Researcher: This site on 50S ribosomal protein L11 methyltransferase, from a Dehalococcoidia bacterium, is a mostly helical surface where greasy side chains lie among tyrosines and charged groups. How does a nanobody cover the nonpolar parts without stranding polar groups away from water?

The target sequence is: MAWQELSITVPHEYVEPVSYLFSRYGKGLSTELAARGQVLLRTYVTTGSRQRMARIDVGIRLIASIEPIGELQIHELPEDEDWQNAWKSHFRILRIGKNLVIKPPGWN

The starting nanobody, numbered sequentially rather than by an antibody scheme, is: QVQLQESGGGLVQPGGSLRLSCAASGSISGIFLMGWYRQAPGKQRELVAAITSGGKPIYADSVKGRFTISRDNAKNTVYLQMNSLKPEDTAVYYCTAIDLEEVARYWGQGTQVTVSS

Folding the sequences together gives this model.
Amino acid sequence: MAWQELSITVPHEYVEPVSYLFSRYGKGLSTELAARGQVLLRTYVTTGSRQRMARIDVGIRLIASIEPIGELQIHELPEDEDWQNAWKSHFRILRIGKNLVIKPPGWN
Amino acid sequence: QVQLQESGGGLVQPGGSLRLSCAASGSISGIFLMGWYRQAPGKQRELVAAITSGGKPIYADSVKGRFTISRDNAKNTVYLQMNSLKPEDTAVYYCTAIDLEEVARYWGQGTQVTVSS
């Protein structure tokens, strides 16, 4: 089962609507400060979840129709055990500093 | 589904004022944003003003300082106060809503605003 990481950097005022969209259709939610006044948001979707992906994509496009925001980035994650171990190690490293990364729901 | 009902359009002289209203009904819990677009004959529909569910207003540059958008959450209604109207503001004004629960956009039927002597 392949996973995709969906991410977008948005101005602070759009964090709430993107968080809602990611929480409703994606698995997990993380936020971290990016450049001045910008927040990076992430969620995860399995590759076979076409309806979830479409809802997120359309939702982002609807928000962007009002004023420009960042582009939705999609990165396919490796399926094997090495990826899961690397992700867990990377997660612990990313906790250094002021941001907390919340473990996505349903991940072991 | 969301239904949008506009009101408040009409004929006004340059420098005059109008207030548009848009009431939302139906499945409104997922609405993130309501606002106004306008379309003059032969032109593309363009954003005029919008307000998020959190109360953050957004304005096109052409209307900043002249138009004010506001919302009444108890009535599920947004208002567009249009002051210092100019002939170039003449258009059909459409209410719109963006719903992130069902991930859809809705439009009203439009209301005519005409600014002329």
């Amino acid at each position: 089962m392949a996973w995709q990481e969906l991410s977008i950097t948005v101005p602070h005022e759009y964090v709430e609507p993107v968080s809602y969209l990611f929480s409703r259709y994606g698995k997990g939610l993380s936020t971290e400060l990016a450049a001045r006044g910008q927040v990076l948001l992430r969620t995860y979707v399995t590759t076979g979840s076409r309806q979830r992906m479409a809802r997120i994509d359309v939702g982002i496009r609807l928000i962007a129709s009002i004023e420009p925001i960042g582009e939705l980035q999609i990165h396919e994650l490796p399926e094997d055990e090495d990826w899961q171990n690397a992700w867990k190690s990377h997660f612990r490293i990313l906790r250094i500093g002021k941001n907390l990364v919340i473990k996505p729901p349903g991940w072991n | 589904q969301v239904q949008l009902q506009e009101s408040g359009g009409g004929l006004v002289q340059p420098g005059g004022s109008l207030r548009l209203s848009c009431a939302a009904s139906g499945s409104i819990s997922g609405i993130f944003l309501m606002g106004w677009y306008r379309q003059a004959p032969g032109k593309q529909r363009e954003l005029v003003a919008a307000i998020t569910s959190g109360g953050k207003p957004i304005y096109a540059d052409s209307v900043k300082g002249r138009f004010t958008i506001s919302r009444d959450n108890a009535k599920n209604t947004v208002y567009l106060q249009m002051n210092s109207l100019k002939p170039e503001d003449t258009a059909v004004y459409y209410c719109t809503a963006i719903d992130l629960e069902e991930v859809a956009r809705y439009w009203g039927q439009g209301t005519q605003v005409t600014v002329s002597s």

Modeller: All structures and outcomes here are model predictions, not experimental findings. Initially, the binder's CDR3 provides most of the contacts, helped by CDR1, CDR2 and the framework. Each variant is compared with the template, the best design so far.

Researcher: What does E101A do in CDR3?

Modeller: It ranks higher and becomes the template. Alanine keeps the packing against target Tyr20 and the backbone hydrogen bonds to target Arg24 and Tyr25, so the carboxylate seems dispensable. Elsewhere, binder Phe32 gains contact with target Ile63, and binder Glu102 forms a salt bridge with target Arg55.

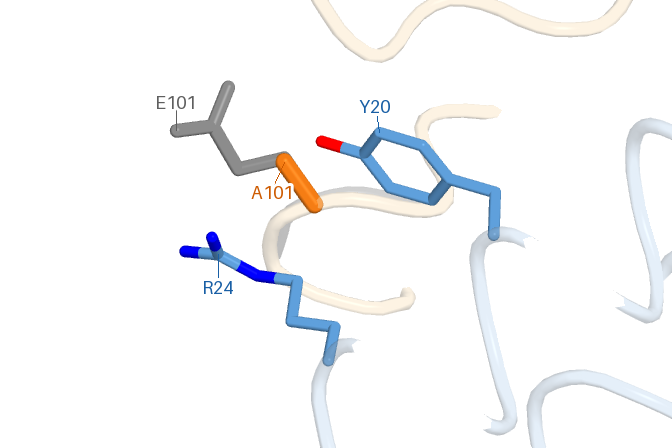
E101A beside target Tyr20 and Arg24, with the old side chain gray, the new one orange and target residues blue. Here and below, any dashes link polar atoms that lie close in one sampled model; the description keeps to bonds found in a majority of the models.

Researcher: And L100M, next door?

Modeller: That is expected to hurt. Leucine rests against target Pro17, Tyr20 and Ile63, and methionine adds Leu21, Gly59 and Leu62. Ordering its more flexible chain may cost more than the extra contacts return.

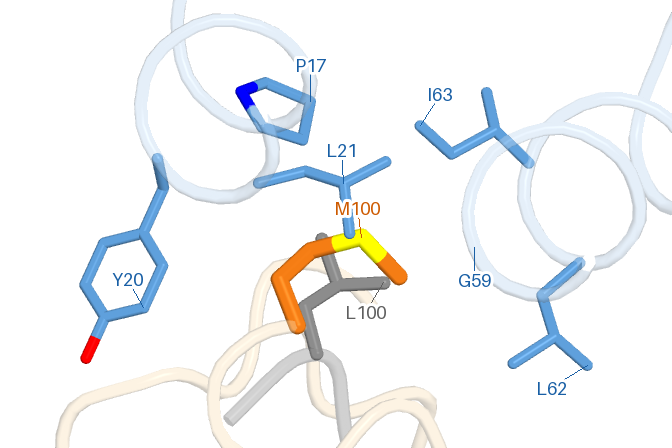
L100M among target Pro17, Tyr20, Leu21, Gly59, Leu62 and Ile63.

Researcher: How does K56R fare in CDR2?

Modeller: It ranks about level, so lysine stays. Arginine preserves the salt bridge to target Glu67, while also touching target Glu13 and hydrogen bonding to Tyr14. The shared positive charge may matter more than those additions.

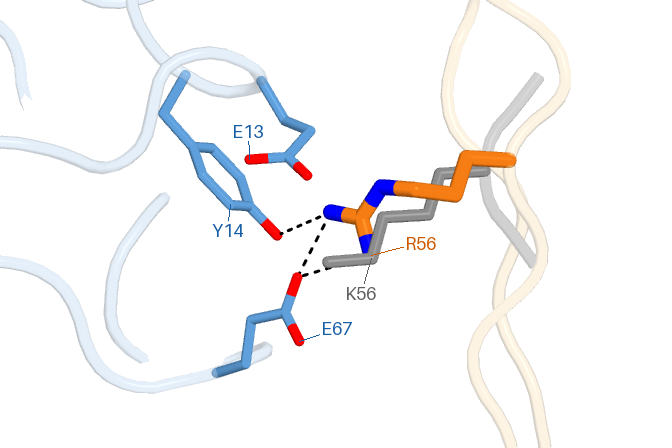
K56R with target Glu13, Tyr14 and Glu67.

Researcher: What about K56N?

Modeller: This variant ranks lower. Neutral asparagine trades the bridge to target Glu67 for a hydrogen bond to Glu16. The pose shifts too: binder Phe32 moves from target Tyr14 and Ile63 to Glu16 and Tyr20, and binder Glu102 loses its bridge to target Arg55, although framework Tyr37 regains a hydrogen bond to the target's Ser65 backbone. Lysine may help orient the binder.

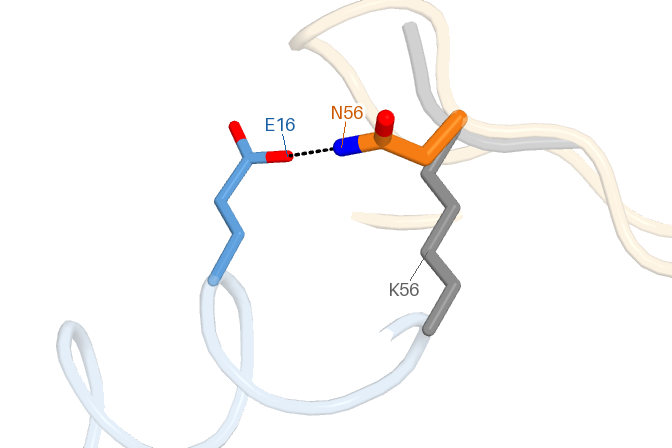
K56N near target Glu16, with the old binder laid onto the new pose.

Researcher: Suppose CDR3 takes A101D and V103L together.

Modeller: The ranking hardly moves, and neither is kept. Aspartate adds a hydrogen bond to target Tyr20 and swaps the backbone bond to Arg24 for a salt bridge. Leucine keeps target Arg55 and Val58 but exchanges Tyr25 for Leu62. CDR1 contacts also rearrange, so gains and losses may cancel.

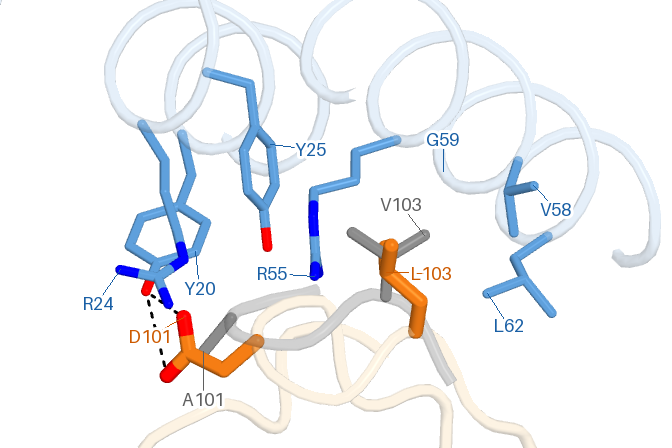
A101D and V103L with target Tyr20, Arg24, Tyr25, Arg55, Val58 and Leu62.

Researcher: And V103I by itself?

Modeller: It ranks below the template. Isoleucine retains valine's contacts with target Tyr25, Arg55 and Val58 and reaches Gly59, but binder Glu102 loses its bridge to target Arg55. The added bulk may nudge the loop out of its preferred fit.

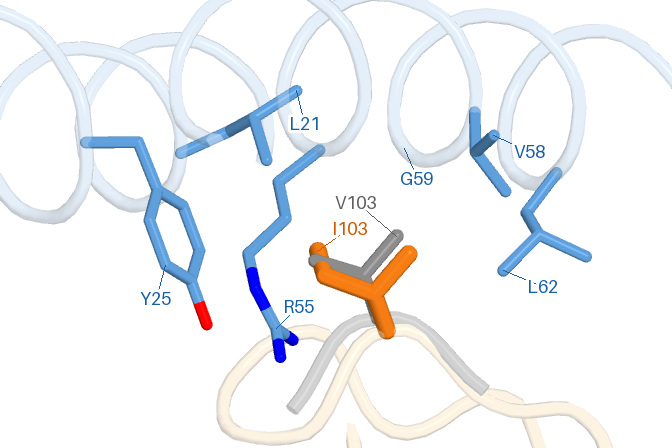
V103I among target Tyr25, Arg55, Val58 and Gly59.

Researcher: What if V103I comes with A104S?

Modeller: The pair is also expected to hurt. Isoleucine makes the same contacts as before, and serine, like alanine, only grazes target Leu62. Binder Glu102 now loses both its salt bridge and its backbone hydrogen bond to target Arg55. The new hydroxyl offers no evident compensation.

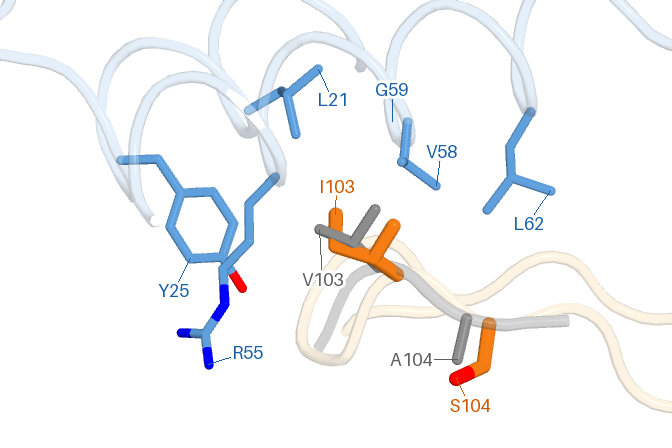
V103I and A104S near target Tyr25, Arg55, Val58, Gly59 and Leu62.

Researcher: What comes of shortening that CDR3 acid with E102D?

Modeller: Little change is expected, and glutamate stays. Aspartate keeps the backbone hydrogen bond to target Arg55 but gives up the salt bridges to Arg24 and Arg55. Those bridges seem to contribute little, which cautions against blaming other outcomes on their loss alone.

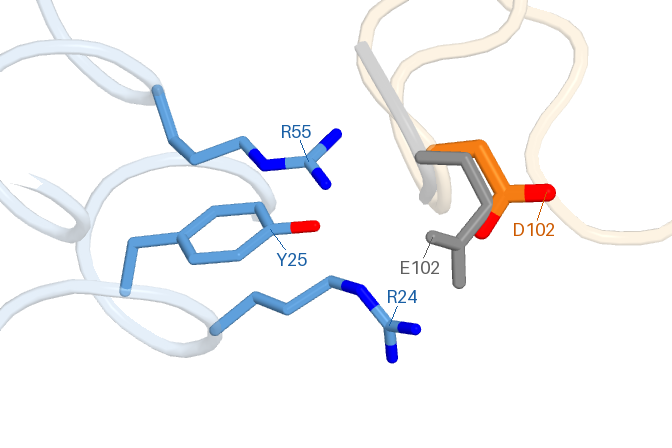
E102D with target Arg24, Tyr25 and Arg55.

Researcher: How about A101N?

Modeller: Asparagine ranks lower. It preserves alanine's contacts and adds hydrogen bonds to target Tyr20 and Arg24, so the contacts don't explain the drop. Possibly the new bonds fail to repay the cost of stripping water from the amide.

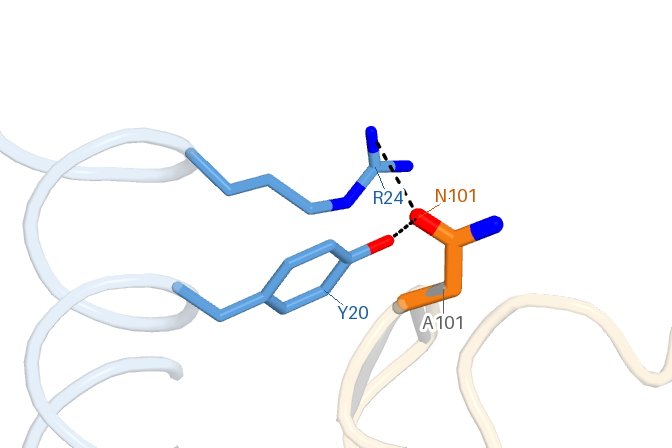
A101N beside target Tyr20 and Arg24.

Researcher: And I98V with E102D, both in CDR3?

Modeller: They roughly tie with the template, which stays. Isoleucine touches target Leu62 and Ile66, whereas the shorter valine reaches only Leu62. Aspartate again forgoes the bridges to target Arg24 and Arg55. Together, these trims appear tolerated.

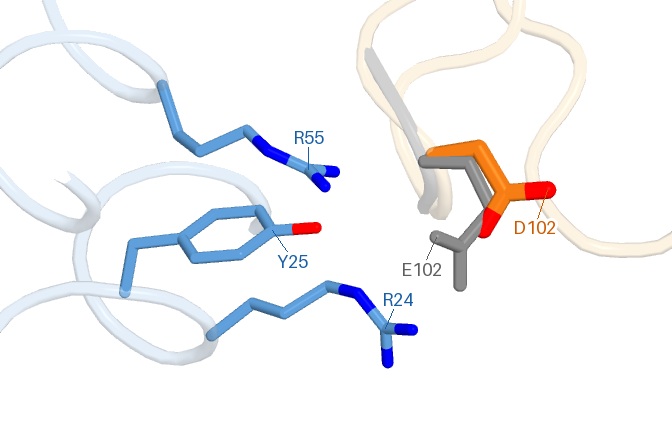
The E102D mutation of this pair, with target Arg24, Tyr25 and Arg55.

Researcher: What does A101M give?

Modeller: A lower rank. Methionine makes only the contacts alanine already has, while binder Phe32 loses target Ile63 and binder Glu102 loses its bridge to target Arg55. The longer chain may disturb the fit without finding a new partner.

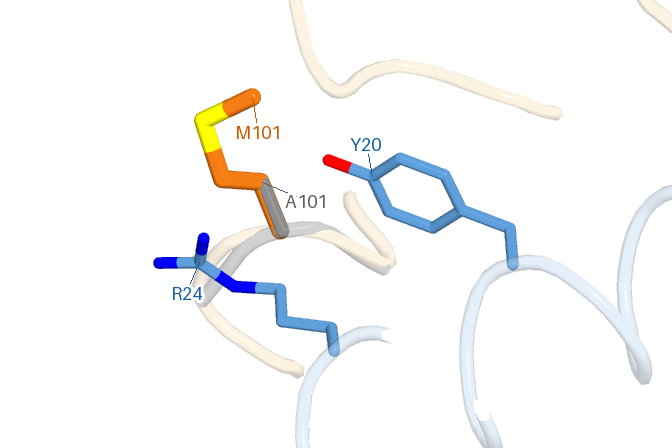
A101M beside target Tyr20 and Arg24.

Researcher: Take K56S in CDR2 together with R105F in CDR3.

Modeller: That variant ranks far lower. Serine loses the bridge to target Glu67 and finds no lasting contact. Phenylalanine replaces arginine's hydrogen bond to target Ser65 with packing against Leu62. Two positive charges disappear at once, so the damage can't be assigned to either mutation.

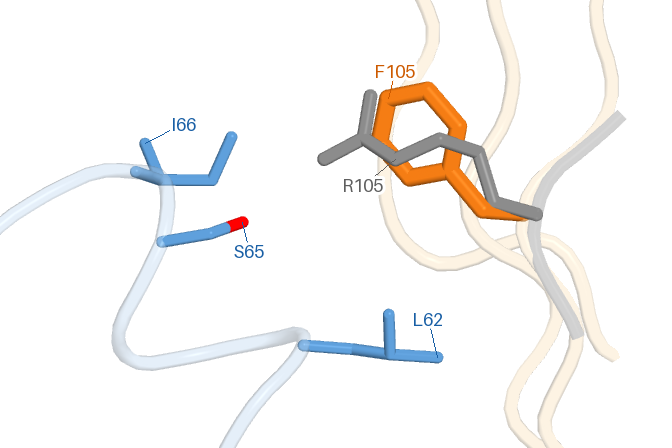
The R105F mutation of this pair, with target Leu62, Ser65 and Ile66.

Researcher: What about F32W in CDR1 with P57L in CDR2?

Modeller: These are expected to help, and both enter the template. Tryptophan keeps phenylalanine's contacts with target Tyr14, Pro17 and Ile63 and extends to Ile66. Binder position 57 has no stable target contact before or after. Binder Lys56 gains packing against target Tyr14, while binder Glu102 loses its bridge to target Arg55. The larger ring may cover the nonpolar patch better, or replacing proline may relax CDR2; the effects aren't separated.

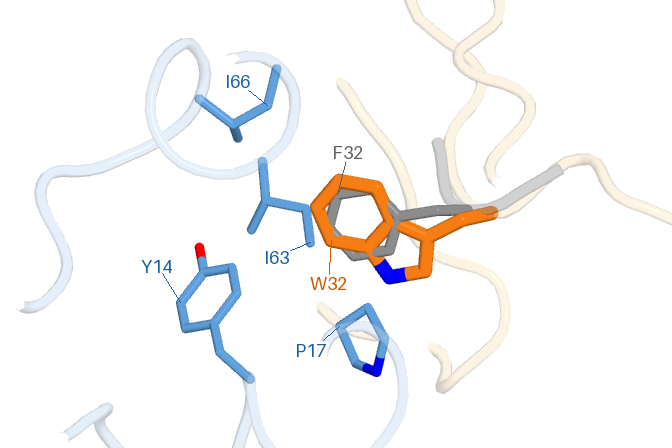
F32W with target Tyr14, Pro17, Ile63 and Ile66.

Researcher: On that template, how does L100Y do?

Modeller: It is expected to hurt badly. Tyrosine keeps target Pro17 and Tyr20 but leaves Ile63, instead touching and hydrogen bonding to Glu16. Binder Trp32 loses target Ile66, binder Lys56 loses a bridge to target Glu13, and binder Ala101 loses its backbone bond to target Tyr25. The ring probably fits poorly where leucine sits, with effects across all three loops.

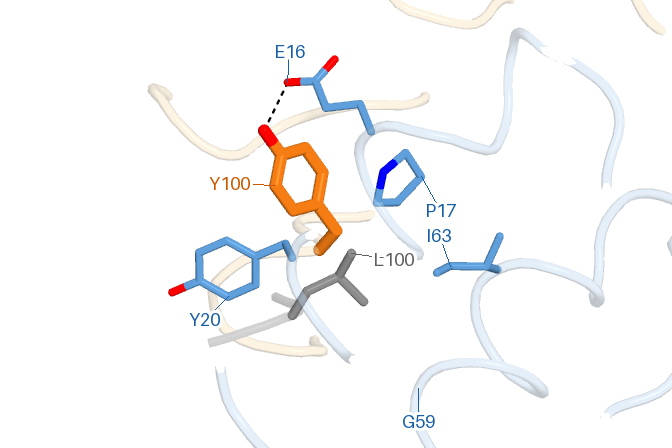
L100Y among target Glu16, Pro17, Tyr20 and Ile63.

Researcher: And R105A?

Modeller: It ranks about the same and isn't adopted. The hydrogen bond to target Ser65 goes, and alanine merely brushes Leu62. That bond looks optional, suggesting that the earlier K56S and R105F pair suffers from losing lysine, adding phenylalanine, or both.

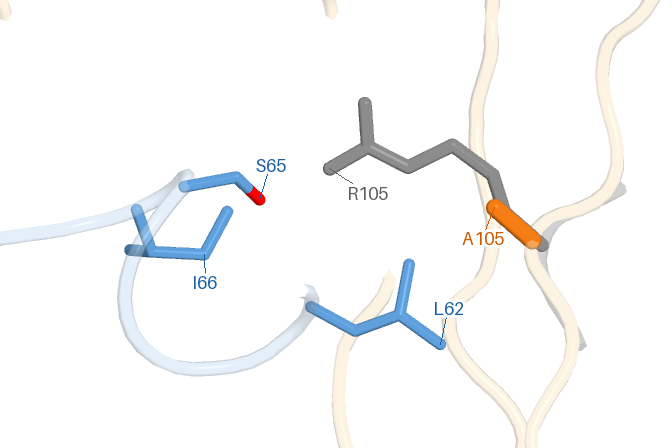
R105A near target Leu62, Ser65 and Ile66.

Researcher: What happens with A101R?

Modeller: No real change in rank, so alanine remains. Arginine preserves the packing against target Tyr20 and both backbone bonds, and also lies against target Arg24. Repulsion between the like charges may offset that packing. Evidently, size alone doesn't decide this position.

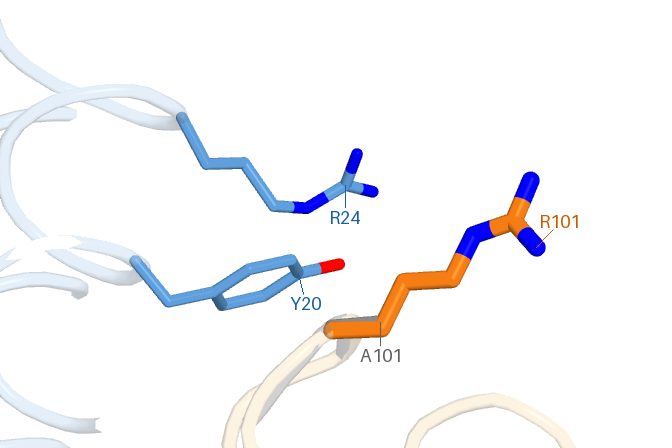
A101R beside target Tyr20 and Arg24.

Researcher: And replacing the neighbouring acid through E102F?

Modeller: That is expected neither to help nor to hurt, and the template holds. The salt bridge to target Arg24 gives way to a backbone hydrogen bond to Arg55, which needs no charged side chain. As with aspartate, the bridge seems expendable.

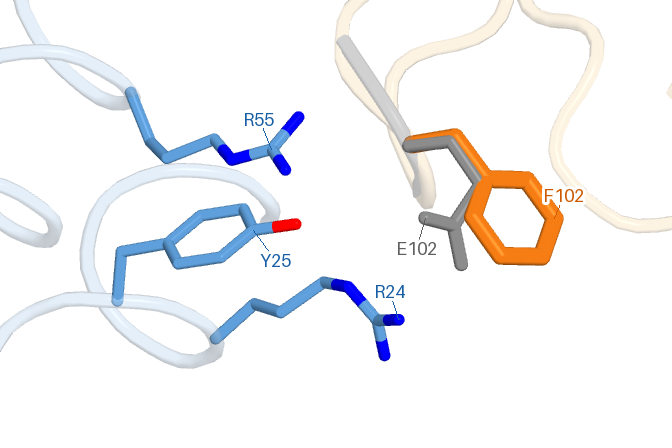
E102F with target Arg24, Tyr25 and Arg55.

Researcher: How do L100V and A101P fare together?

Modeller: They rank lower. Valine keeps target Pro17 and Ile63, but neither new residue packs against Tyr20. Proline, lacking a backbone NH, loses the bond to target Arg24, though the one to Tyr25 persists. Binder Ile98 also loses target Ile66. Shorter reach, a constrained backbone or both could be responsible.

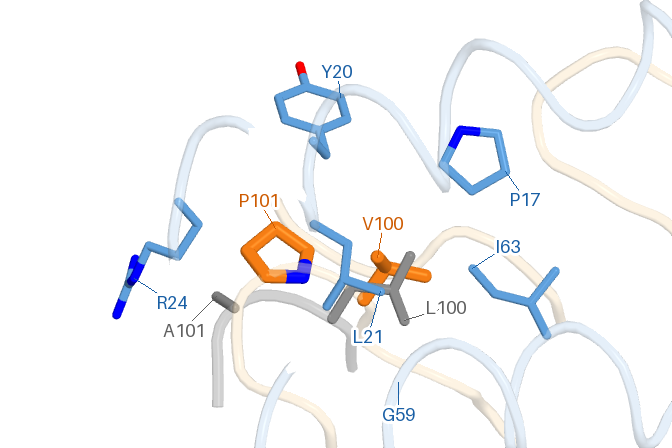
L100V and A101P near target Pro17, Tyr20, Arg24 and Ile63.

Researcher: What about L100H with V103F?

Modeller: This variant ranks far below the template. Leucine's contacts with target Pro17, Tyr20 and Ile63, and valine's with Tyr25, Arg55 and Val58, have no clear counterparts, because the binder can't be placed reliably. Two rings may be hard to accommodate, but there are no dependable contacts to confirm that.

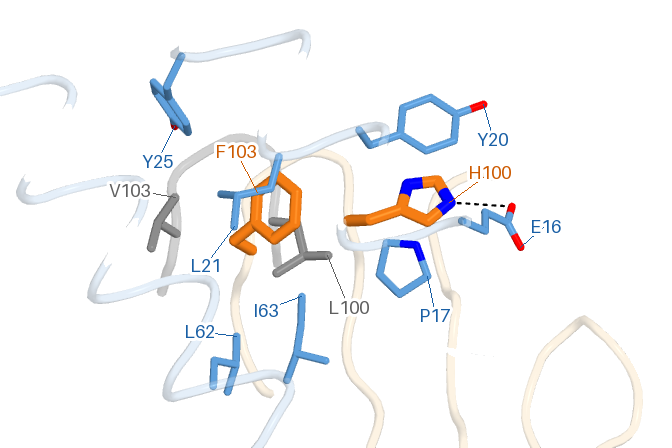
L100H and V103F with target Pro17, Tyr20, Tyr25, Leu62 and Ile63.

Researcher: Which design comes out best overall?

Modeller: The one carrying E101A, F32W and P57L. It ranks far higher than the start, and its interface is predicted with confidence.

Its sequence is: QVQLQESGGGLVQPGGSLRLSCAASGSISGIWLMGWYRQAPGKQRELVAAITSGGKLIYADSVKGRFTISRDNAKNTVYLQMNSLKPEDTAVYYCTAIDLAEVARYWGQGTQVTVSS

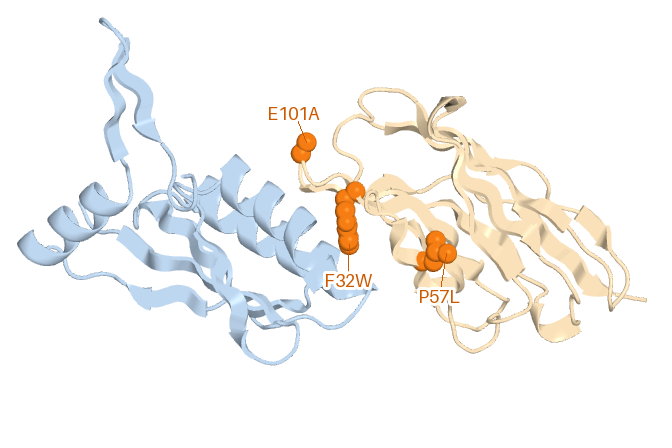
The final complex, with the target pale blue, the binder pale orange and side chains that differ from the start as orange spheres.

Researcher: So what does this target want from a binder?

Modeller: The predictions favor a closely fitted nonpolar core. Binder Trp32, introduced alongside Leu57, covers target Tyr14, Pro17, Ile63 and Ile66, while binder Leu33, Ile58 and Ile98 gather around target Ile66. In CDR3, they favor leucine at 100 against target Pro17, Tyr20 and Ile63, and valine at 103 against target Tyr25, Arg55 and Val58.

Around that core, they favor a positive side chain at binder position 56, facing target Glu67, and a backbone at 101 that can hydrogen bond to target Arg24 and Tyr25, for which alanine suffices. Binder positions 102 and 105 appear more forgiving.

They disfavor methionine and especially tyrosine at binder position 100, isoleucine at 103, rings at both together, asparagine or methionine at 101, and the neutral replacements tried at 56. Extra contacts alone are a poor guide to predicted binding here, since several variants gain them and still rank lower.